The target is a Fis family transcriptional regulator from Alteromonadales.

Target sequence: MRKTDKKLDNNIRKILNEVCETALSQVEGFIWLTHQVSYDNFPETLYIMCAFEFNNDLDEAKRLKKDKLISDLICKKLAHINIKIKADKQVGFDTQQNCDSQNNGNWLQRLKLKR

Starting antibody Fv, with the heavy and light chains each numbered sequentially: VH: DVQLQESGPSLVKPSQTLSLTCSVTGDSMSDIAWSWIRKFPGNRLEYMGYVESDDNTDYNPSLKSRISITRDTSKNQYYLDLNSVTTEDTATYYCANKRLEYWGQGTLVTVSA VL: DIVLTQSPATLSVTPGNSVSLSCRASQSVVPQLHWYQQKSHESPRLLIKYARIRASGIPSRFSGSGSGTDFTLSINSVETEDFGMYFCQQGFDDNKTFGGGTKLEIK

The two are predicted to dock like this:
């Protein structure tokens, strides 16, 4: 990873941590988020995955438009550092319940399949 | 509320199979998988594996050649078999749900000649 | 396998003071890092799930932080009932592992 890519990655992590703290306080059932990126084709390869504990938590969050609250906040904060993403393609949602049932709890495996 | 209780012998001789039962009582929660964990003298915890309602299993690689975790859904019971035990298998054995949120009381199994 | 290294091995504290316990993973885990308390003659008790979320019934003096490889359990104003063993546990890959534990004891 180039020195400039590492600095950019650190800035992205700081921004996404702020989003994570907001989501933990405002969105019931949200548990964490993470990102994947290849700096060879940035920012199109940036993908943010937001995890909820149970399927019902995510269903309810979508009904209340809390998923859009999270994706809008991600886009807004990244734009402040001149990173523009397309939320409908670059922000995803998933659950621990589905990871448990479909991947035996293995997020390493599941994250490679979720894009 | 889910309650778990381990049962089985407290003393097993070396080279024998250690066999334990986990009895699960309480509501029919969304928990569909049950795990075994052991705690060695000296407070080291080791995850052993789980079995799911569809009989899928996942075992700790260090135990894979010796371990079997099975279930009997008609009795709401889950079983641990650990083959060819040695004194190094002396530990307190716990059953728990897959997410390790609910634990049994634990049962001490001593492996001694 | 993902190795979890807890430090310190033993932490002596006077009740009323605050402490932080460290758990370091050998490789990045998403916040699939959980904290357990085990007092003498008791079963492990889930304190913090997913690095930052208190389990049901856990007092607010317990909190968790961290991501990636470095995780911290904080206990604000330690009470006498808090003494015992603390373990971190990861569930990111197929082989769930526990840290070696930190013993919290009275100073």
């Amino acid at each position: 990873m180039r020195k400039t890519d590492k600095k950019l990655d650190n800035n992205i992590r700081k921004i996404l941590n702020e989003v994570c703290e907001t989501a933990l306080s405002q969105v019931e059932g949200f548990i964490w988020l993470t990102h994947q990126v290849s700096y060879d084709n940035f920012p199109e390869t940036l993908y943010i995955m937001c995890a909820f504990e149970f399927n019902n938590d995510l269903d309810e969050a979508k009904r209340l438009k809390k998923d859009k609250l999270i994706s809008d906040l991600i886009c807004k904060k990244l734009a402040h550092i001149n990173i523009k993403i397309k939320a409908d393609k670059q922000v995803g949602f998933d659950t621990q319940q589905n990871c448990d049932s479909q991947n035996n709890g293995n997020w390493l495996q599941r994250l490679k399949l979720k894009r | 509320d889910v309650q778990l209780q381990e049962s089985g012998p407290s003393l097993v001789k070396p080279s024998q199979t250690l066999s334990l039962t986990c009895s699960v009582t309480g509501d029919s929660m969304s928990d569909i998988a049950w795990s075994w964990i052991r705690k060695f003298p000296g407070n080291r915890l080791e995850y052993m594996g789980y079995v799911e309602s569809d009989d899928n299993t996942d075992y700790n690689p260090s135990l894979k050649s010796r371990i079997s975790i099975t279930r009997d859904t008609s009795k709401n019971q889950y079983y641990l078999d650990l083959n060819s035990v040695t004194t190094e298998d002396t530990a307190t054995y716990y059953c728990a749900n897959k997410r390790l949120e609910y634990w049994g009381q634990g049962t001490l199994v001593t492996v001694s000649a | 396998d993902i190795v979890l290294t807890q430090s310190p091995a033993t932490l002596s504290v006077t009740p009323g003071n605050s402490v932080s316990l460290s758990c370091r993973a050998s490789q990045s885990v998403v916040p699939q890092l959980h904290w357990y308390q085990q007092k003498s003659h008791e079963s492990p008790r889930l304190l913090i799930k997913y690095a930052r979320i208190r389990a049901s019934g856990i007092p607010s003096r317990f909190s968790g932080s961290g991501s990636g490889t470095d995780f911290t359990l904080s206990i604000n104003s330690v009470e006498t009932e808090d003494f015992g063993m603390y373990f971190c546990q990861q569930g990111f890959d197929d082989n769930k592992t526990f840290g070696g534990g930190t013993k919290l004891e009275i100073k």

Nothing here was made or measured, so all structures and binding effects are computed predictions.

Trial 1. What happens on mutating light Val30 to Ser, given that this CDR-L1 valine rests against target Trp32, Thr34 and Trp107?

Prediction: The variant is far less likely to bind, by the model, and the starting sequence remains the working design. No reliable binding arrangement emerges. A small, polar serine probably cannot replace the valine's hydrophobic contact with the tryptophans.

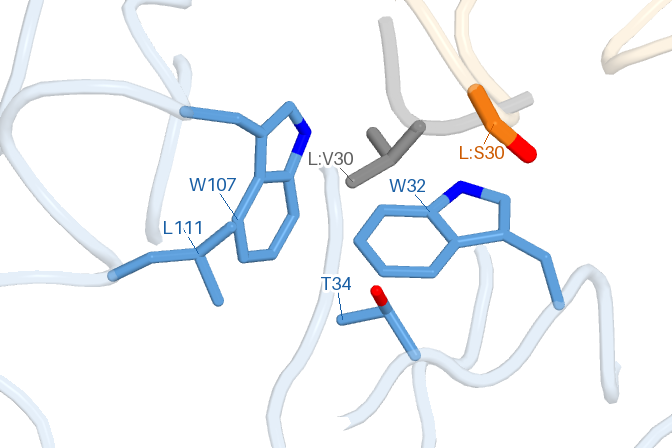
Light Val30 to Ser, overlaid on the earlier pose near target Trp32, Thr34 and Trp107, with the old side chain gray, the new one orange and target residues blue. Here and below, any dashes link polar atoms that lie close in one sampled model; the discussion ignores those that don't recur across predictions.

Trial 2. How does light Val30 to Phe fare alongside heavy Tyr50 to Phe? The valine meets the same tryptophan patch, while the CDR-H2 tyrosine lies against target Asn104 and hydrogen bonds to it.

Prediction: Computed affinity falls sharply, and both mutations are dropped. Heavy Phe50, lacking the hydroxyl, only grazes Asn104. Light Phe30 finds no lasting contact, and light Tyr50 and Phe92 lose their packing against target Trp32 and Trp107, respectively. Together with the serine result, this suggests that position 30 needs a compact hydrophobic group, although the heavy mutation may share the blame.

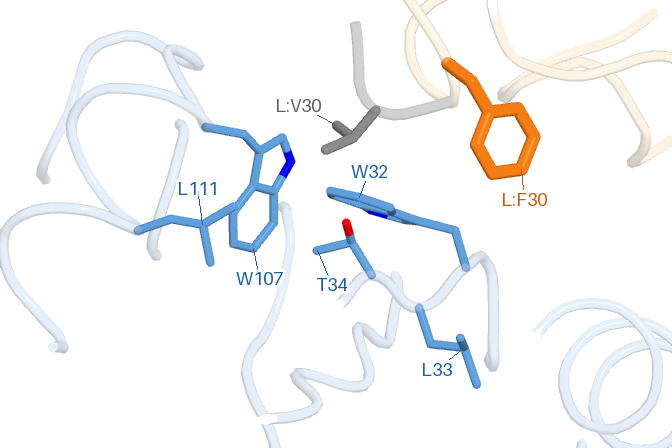
Light Val30 to Phe beside target Trp32, Thr34 and Trp107.

Trial 3. What comes of heavy Asp58 to Val with light Asp94 to Ser? The heavy aspartate, in CDR-H2, has no persistent target contact; the light one, in CDR-L3, touches and hydrogen bonds to target Asn106.

Prediction: Predicted binding is stronger, and this becomes the working design. Val58 brushes target Asn104, and Ser94 brushes Asn104 and Asn106. Such faint contacts do not explain the gain. Shedding negative charge may help against a site that includes target Glu53 and Asp100.

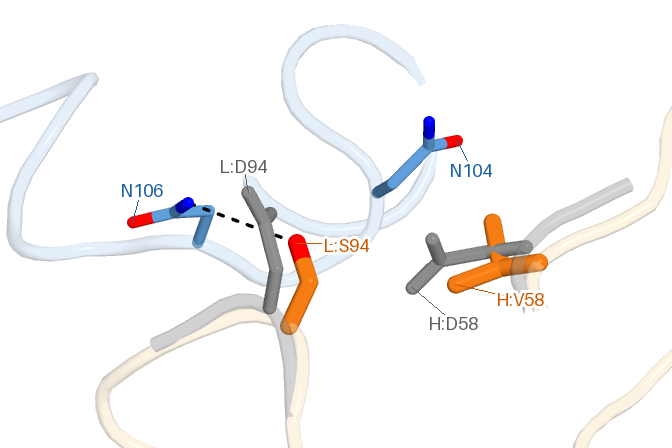
Light Asp94 to Ser and heavy Asp58 to Val near target Asn104 and Asn106.

Trial 4. What is the effect of heavy Tyr50 to Asp plus light Arg52 to Asn? The tyrosine now only skims target Asn104, while the CDR-L2 arginine forms a salt bridge with target Glu21 and leans on Leu24, both helical residues.

Prediction: The calculation disfavors the pair, which is set aside. Asp50 makes no sustained contact, Asn52 just reaches Leu24, and light Val30 loses target Trp107. The missing salt bridge is a plausible cost, since asparagine has neither arginine's charge nor its reach.

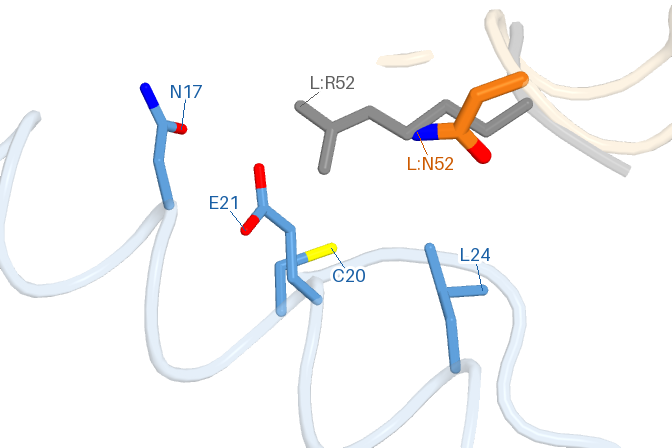
Light Arg52 to Asn with target Asn17, Glu21 and Leu24.

Trial 5. Suppose we combine heavy Val58 to Asn with heavy Arg99 to Leu? The valine grazes target Asn104; the CDR-H3 arginine forms salt bridges with target Glu53 and Asp100 and lies against Phe54.

Prediction: Modelled affinity falls, so the working design stands. Neither new residue holds a target contact, and light Tyr50 loses target Gln96. Heavy Lys98 picks up a salt bridge to Asp100, but this apparently cannot make up for an arginine that engaged both acids.

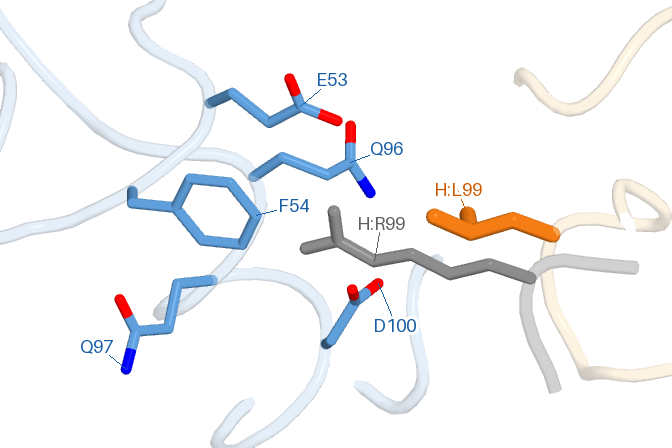
Heavy Arg99 to Leu among target Glu53, Phe54 and Asp100.

Trial 6. How do heavy Arg99 to Gln and light Arg52 to Val perform together? The heavy arginine pairs with target Glu53 and Asp100, the light one with target Glu21.

Prediction: Predicted binding is weaker, and neither mutation is kept. Gln99 makes only glancing contact with Asp100, as does Val52 with target Leu24. Neutral side chains cannot form salt bridges, which likely explains the decline, though the cost cannot be divided between the sites.

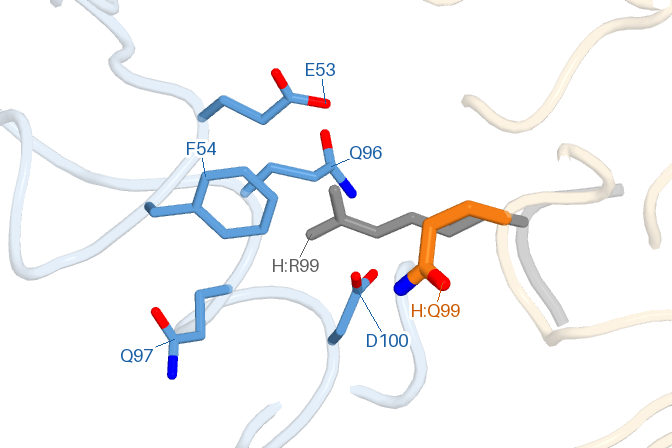
Heavy Arg99 to Gln facing target Glu53, Phe54 and Asp100.

Trial 7. What does light Gly91 to Leu do, at a CDR-L3 position in faint contact with target Gly105?

Prediction: The calculation favors the leucine, and it joins the working design. It only brushes target Gly105 and Trp107, so the benefit may be indirect, perhaps through a firmer loop. Light Gln32 now rests against target Trp32, and heavy Glu101 is no longer close to the like-charged target Glu53, although light Val30 loses Trp107.

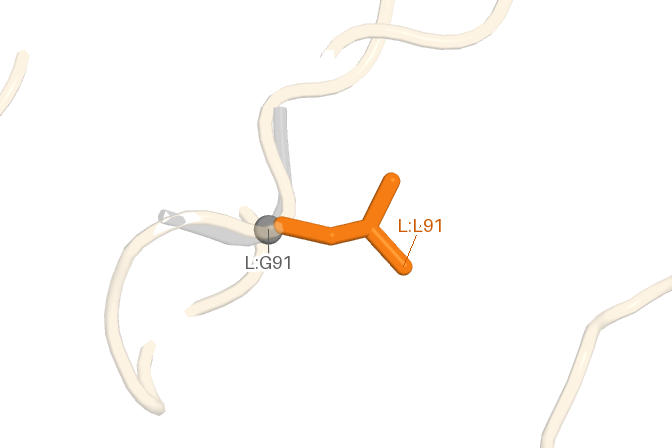
Light Gly91 to Leu, with no target residue close enough to be drawn.

Trial 8. What follows from light Tyr50 to Asn with light Ile53 to Val? In CDR-L2, the tyrosine spans target Ile31, Trp32, Glu53 and Gln96, and the isoleucine sits against target Leu24 and Ile31.

Prediction: By the model, binding becomes much less likely, and the pair is discarded. The antibody cannot be placed on the target with confidence. Both replacements are smaller, so they probably leave the hydrophobic surface around Ile31 poorly covered.

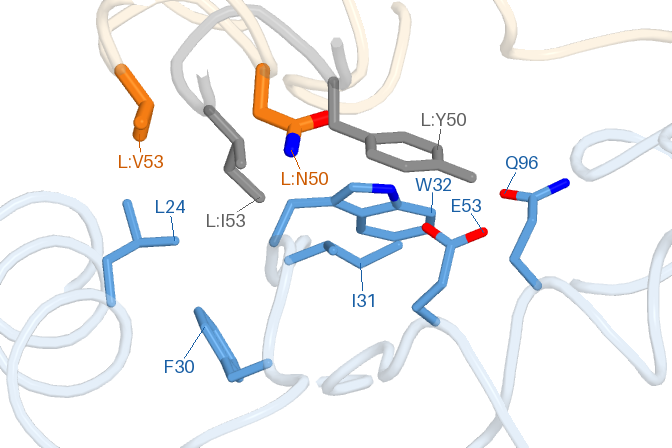
Light Tyr50 to Asn and Ile53 to Val near target Leu24, Ile31, Trp32 and Glu53.

Trial 9. What if the mutations are heavy Tyr50 to Phe and heavy Asn56 to Phe, both at CDR-H2 positions that lightly touch target Asn104?

Prediction: Expected affinity falls, leaving the working design unchanged. Both rings settle against Asn104, so added contact is no guarantee of improvement. The polar asparagine may prefer neighbors that can hydrogen bond, which phenylalanine side chains cannot.

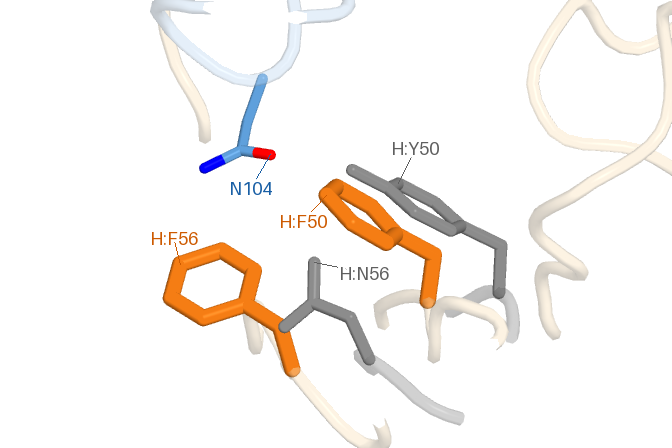
Heavy Tyr50 to Phe and Asn56 to Phe around target Asn104.

Trial 10. Where do heavy Arg99 to Pro and light Leu91 to Lys lead? The arginine engages target Glu53, Asp100 and Phe54, while the leucine skims target Gly105 and Trp107.

Prediction: Predicted binding is much weaker, and both are rejected. Pro99 has no stable contact, while Lys91 keeps the leucine's faint ones. Light Arg52 gains target Cys20, but light Gln32 loses target Trp32 and light Tyr50 loses Glu53. The lost salt bridges probably matter, and a charge at position 91 may add to the disruption.

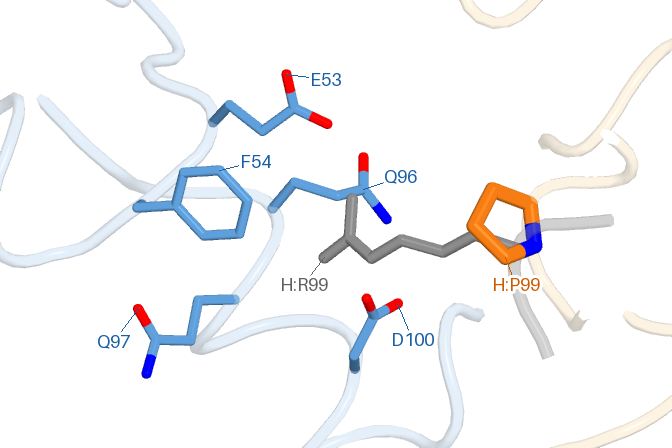
Heavy Arg99 to Pro near target Glu53, Phe54 and Asp100.

Trial 11. How does heavy Arg99 to Pro fare when paired with heavy Tyr50 to Asp? The arginine holds the same acidic patch, and the tyrosine grazes target Asn104.

Prediction: The variant is less likely to bind, by the model, and is not adopted. Neither replacement maintains a target contact, and the absent positive charge is again a likely cause. The decline is milder than in trial 10, hinting that light Lys91 carried a cost of its own.

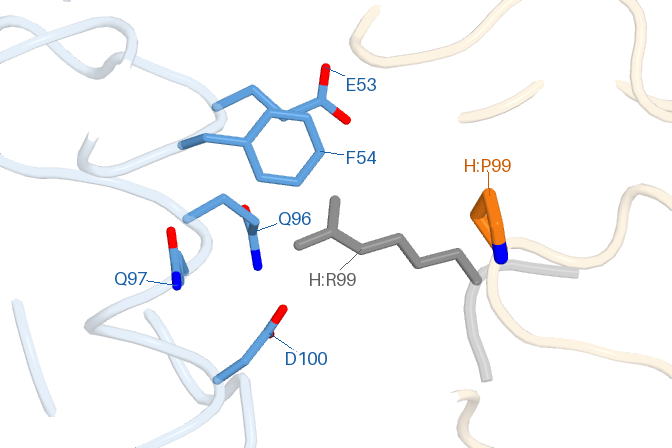
Heavy Arg99 to Pro, in this variant, beside target Glu53, Phe54 and Asp100.

Trial 12. What results from light Pro31 to Leu with light Tyr50 to Glu? The CDR-L1 proline lies against target Trp32, and the tyrosine covers target Ile31, Trp32, Glu53 and Gln96.

Prediction: The calculation strongly disfavors this pair, so the working design is retained. No dependable complex is found. Glutamate removes the aromatic ring and could put a negative charge beside target Glu53; the leucine's share is unknown.

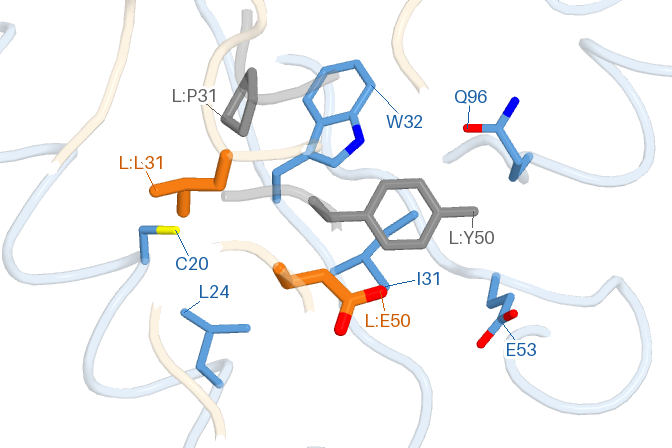
Light Tyr50 to Glu and Pro31 to Leu near target Ile31, Trp32, Glu53 and Gln96.

Trial 13. And light Pro31 to Gly with light Asp93 to Thr? The proline rests on target Trp32, while the CDR-L3 aspartate just reaches target Asn106.

Prediction: Computed affinity rises, and both mutations enter the working design. Thr93 nestles against target Leu108, whereas Gly31 only brushes Trp32. Heavy Val58 loses target Asn104, and heavy Glu101 is again close to target Glu53. Threonine's methyl group plausibly suits the leucine, but neither mutation was tried alone.

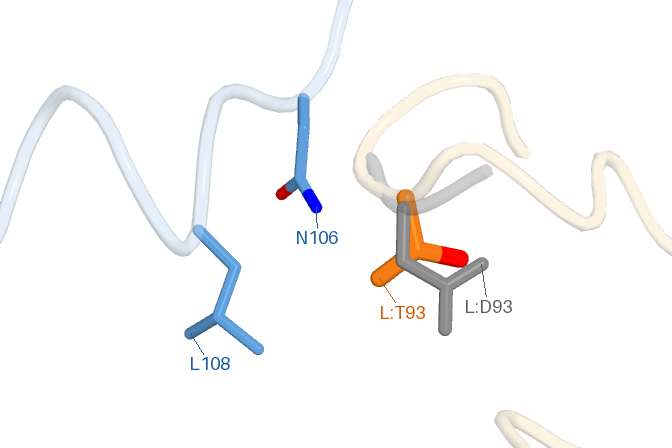
Light Asp93 to Thr with target Asn106 and Leu108.

Trial 14. What happens with light Lys49 to Arg and light Tyr50 to Pro? The framework lysine forms a salt bridge with target Glu53, and the tyrosine contacts that glutamate along with Ile31, Trp32 and Gln96.

Prediction: Modelled binding is far weaker, and neither is carried forward. Both new residues lack lasting contacts, and the antibody shifts. Heavy Tyr50 and Asn56 lose their hydrogen bonds to target Asn104, and heavy Arg99 leaves Phe54. Heavy Tyr50, Val58 and the like-charged Glu52 end up by target Asp100. Losing the light tyrosine's ring is a likely cause, as in trials 8 and 12, though it never changed alone.

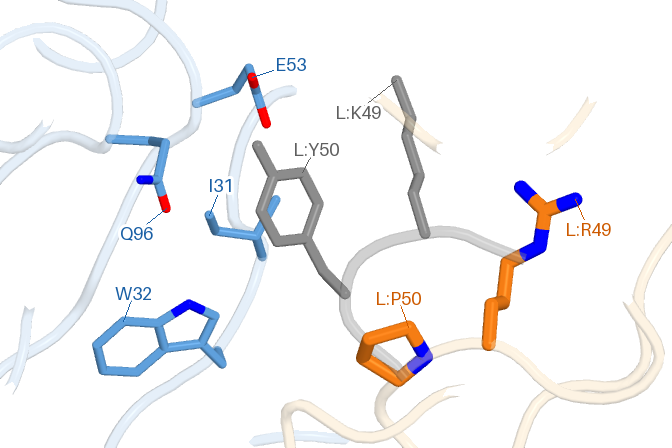
Light Tyr50 to Pro and Lys49 to Arg beside target Ile31, Trp32, Glu53 and Gln96.

Trial 15. What about light Gly31 to Glu with light Phe92 to Arg? The glycine skims target Trp32. The CDR-L3 phenylalanine fits against target Trp107, Leu108 and Leu111, and its backbone hydrogen bonds to those of Trp107 and Leu108.

Prediction: Expected affinity drops steeply, and the pair is abandoned. The model finds no convincing placement. Arginine could in principle keep the backbone bonds, so the likelier problem is introducing charged side chains against hydrophobic surfaces, at either or both positions.

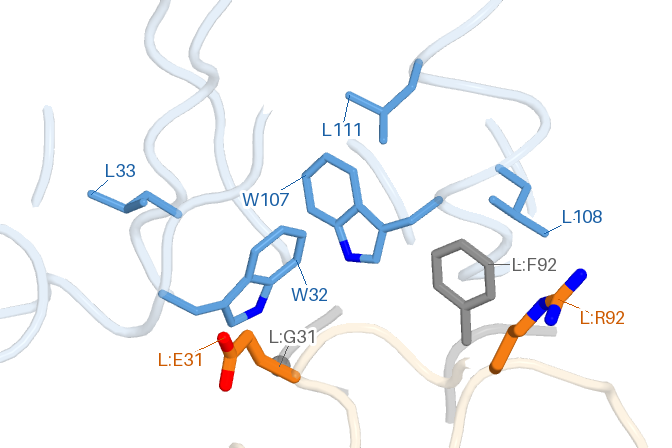
Light Phe92 to Arg and Gly31 to Glu near target Trp32, Trp107, Leu108 and Leu111.

Trial 16. How do heavy Lys98 to Arg and light Gly31 to Ala affect things? The CDR-H3 lysine lightly touches target Asp100 and Asn104, and the glycine grazes target Trp32.

Prediction: Predicted binding is about the same, and the working design stays. Arg98 lies against Asp100 and hydrogen bonds to its backbone, while Ala31 rests on Trp32. These conservative mutations appear tolerated together, but their extra contacts bring no clear gain.

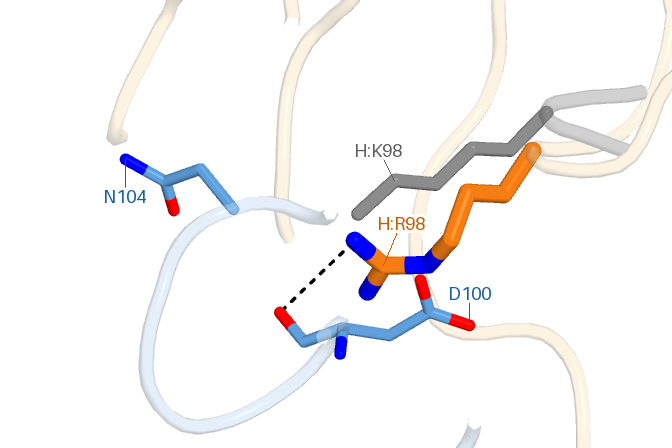
Heavy Lys98 to Arg near target Asp100 and Asn104.

Trial 17. What comes of heavy Asn56 to Pro with light Arg52 to Gly? The asparagine hydrogen bonds to target Asn104; the arginine hydrogen bonds to target Asn17, pairs with Glu21 and leans on Leu24.

Prediction: The calculation disfavors the variant, and it is not kept. Pro56 only brushes Asn104 and Gly52 holds no contact, although heavy Lys98 gains a hydrogen bond to the target Asp100 backbone. The lost polar interactions probably account for the decline.

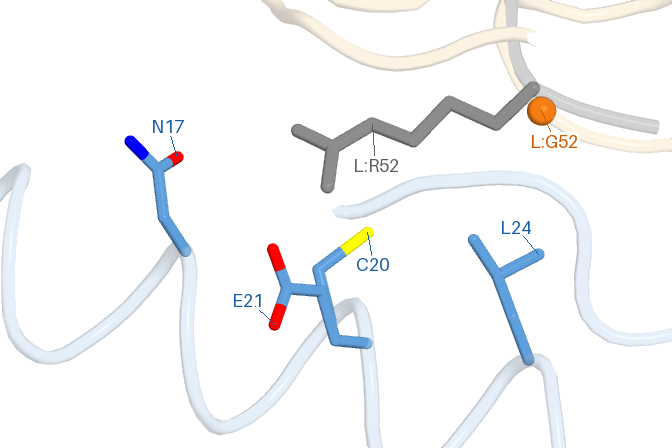
Light Arg52 to Gly opposite target Asn17, Glu21 and Leu24.

The best design overall is the one from trial 13, carrying heavy Asp58 to Val and light Pro31 to Gly, Gly91 to Leu, Asp93 to Thr and Asp94 to Ser. Its predicted binding is far stronger than the start's, and its interface is modelled with confidence.

Final sequence: VH: DVQLQESGPSLVKPSQTLSLTCSVTGDSMSDIAWSWIRKFPGNRLEYMGYVESDDNTVYNPSLKSRISITRDTSKNQYYLDLNSVTTEDTATYYCANKRLEYWGQGTLVTVSA VL: DIVLTQSPATLSVTPGNSVSLSCRASQSVVGQLHWYQQKSHESPRLLIKYARIRASGIPSRFSGSGSGTDFTLSINSVETEDFGMYFCQQLFTSNKTFGGGTKLEIK

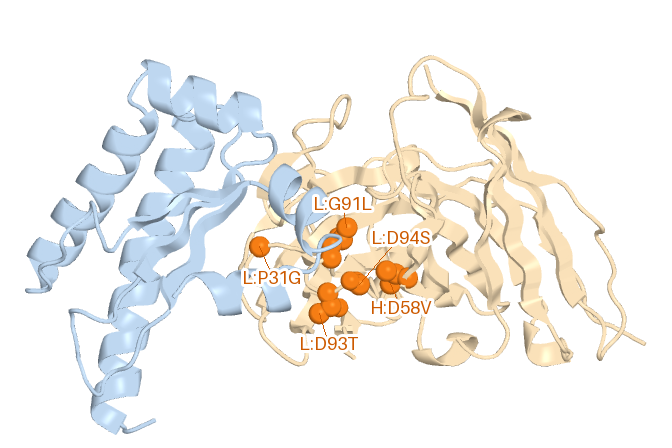
The final complex, with the target pale blue, the binder pale orange and side chains that differ from the start as orange spheres.

The predictions favor a binder that covers this target's hydrophobic patches with well-fitted light chain residues: a compact valine at 30 for target Trp32 and Thr34, an aromatic ring at 50 for Ile31 and Trp32, isoleucine at 53 for Leu24 and Ile31, and phenylalanine at 92 for Trp107, Leu108 and Leu111. They also favor positive partners for the target's acids, with heavy Arg99 at Glu53 and Asp100, light Lys49 at Glu53, and light Arg52 at Glu21. Heavy Tyr50 and Asn56 supply hydrogen bonds to target Asn104. Most of these preferences are inferred from paired mutations.

The computed gains come from around this core: leucine at light 91, a small residue at light 31, and neutral replacements for the aspartates at heavy 58 and light 93 and 94. The predictions argue against removing the salt-bridging arginines, replacing light Tyr50 or Phe92 with nonaromatic residues, making light Val30 polar or bulky, and surrounding target Asn104 with purely hydrophobic rings.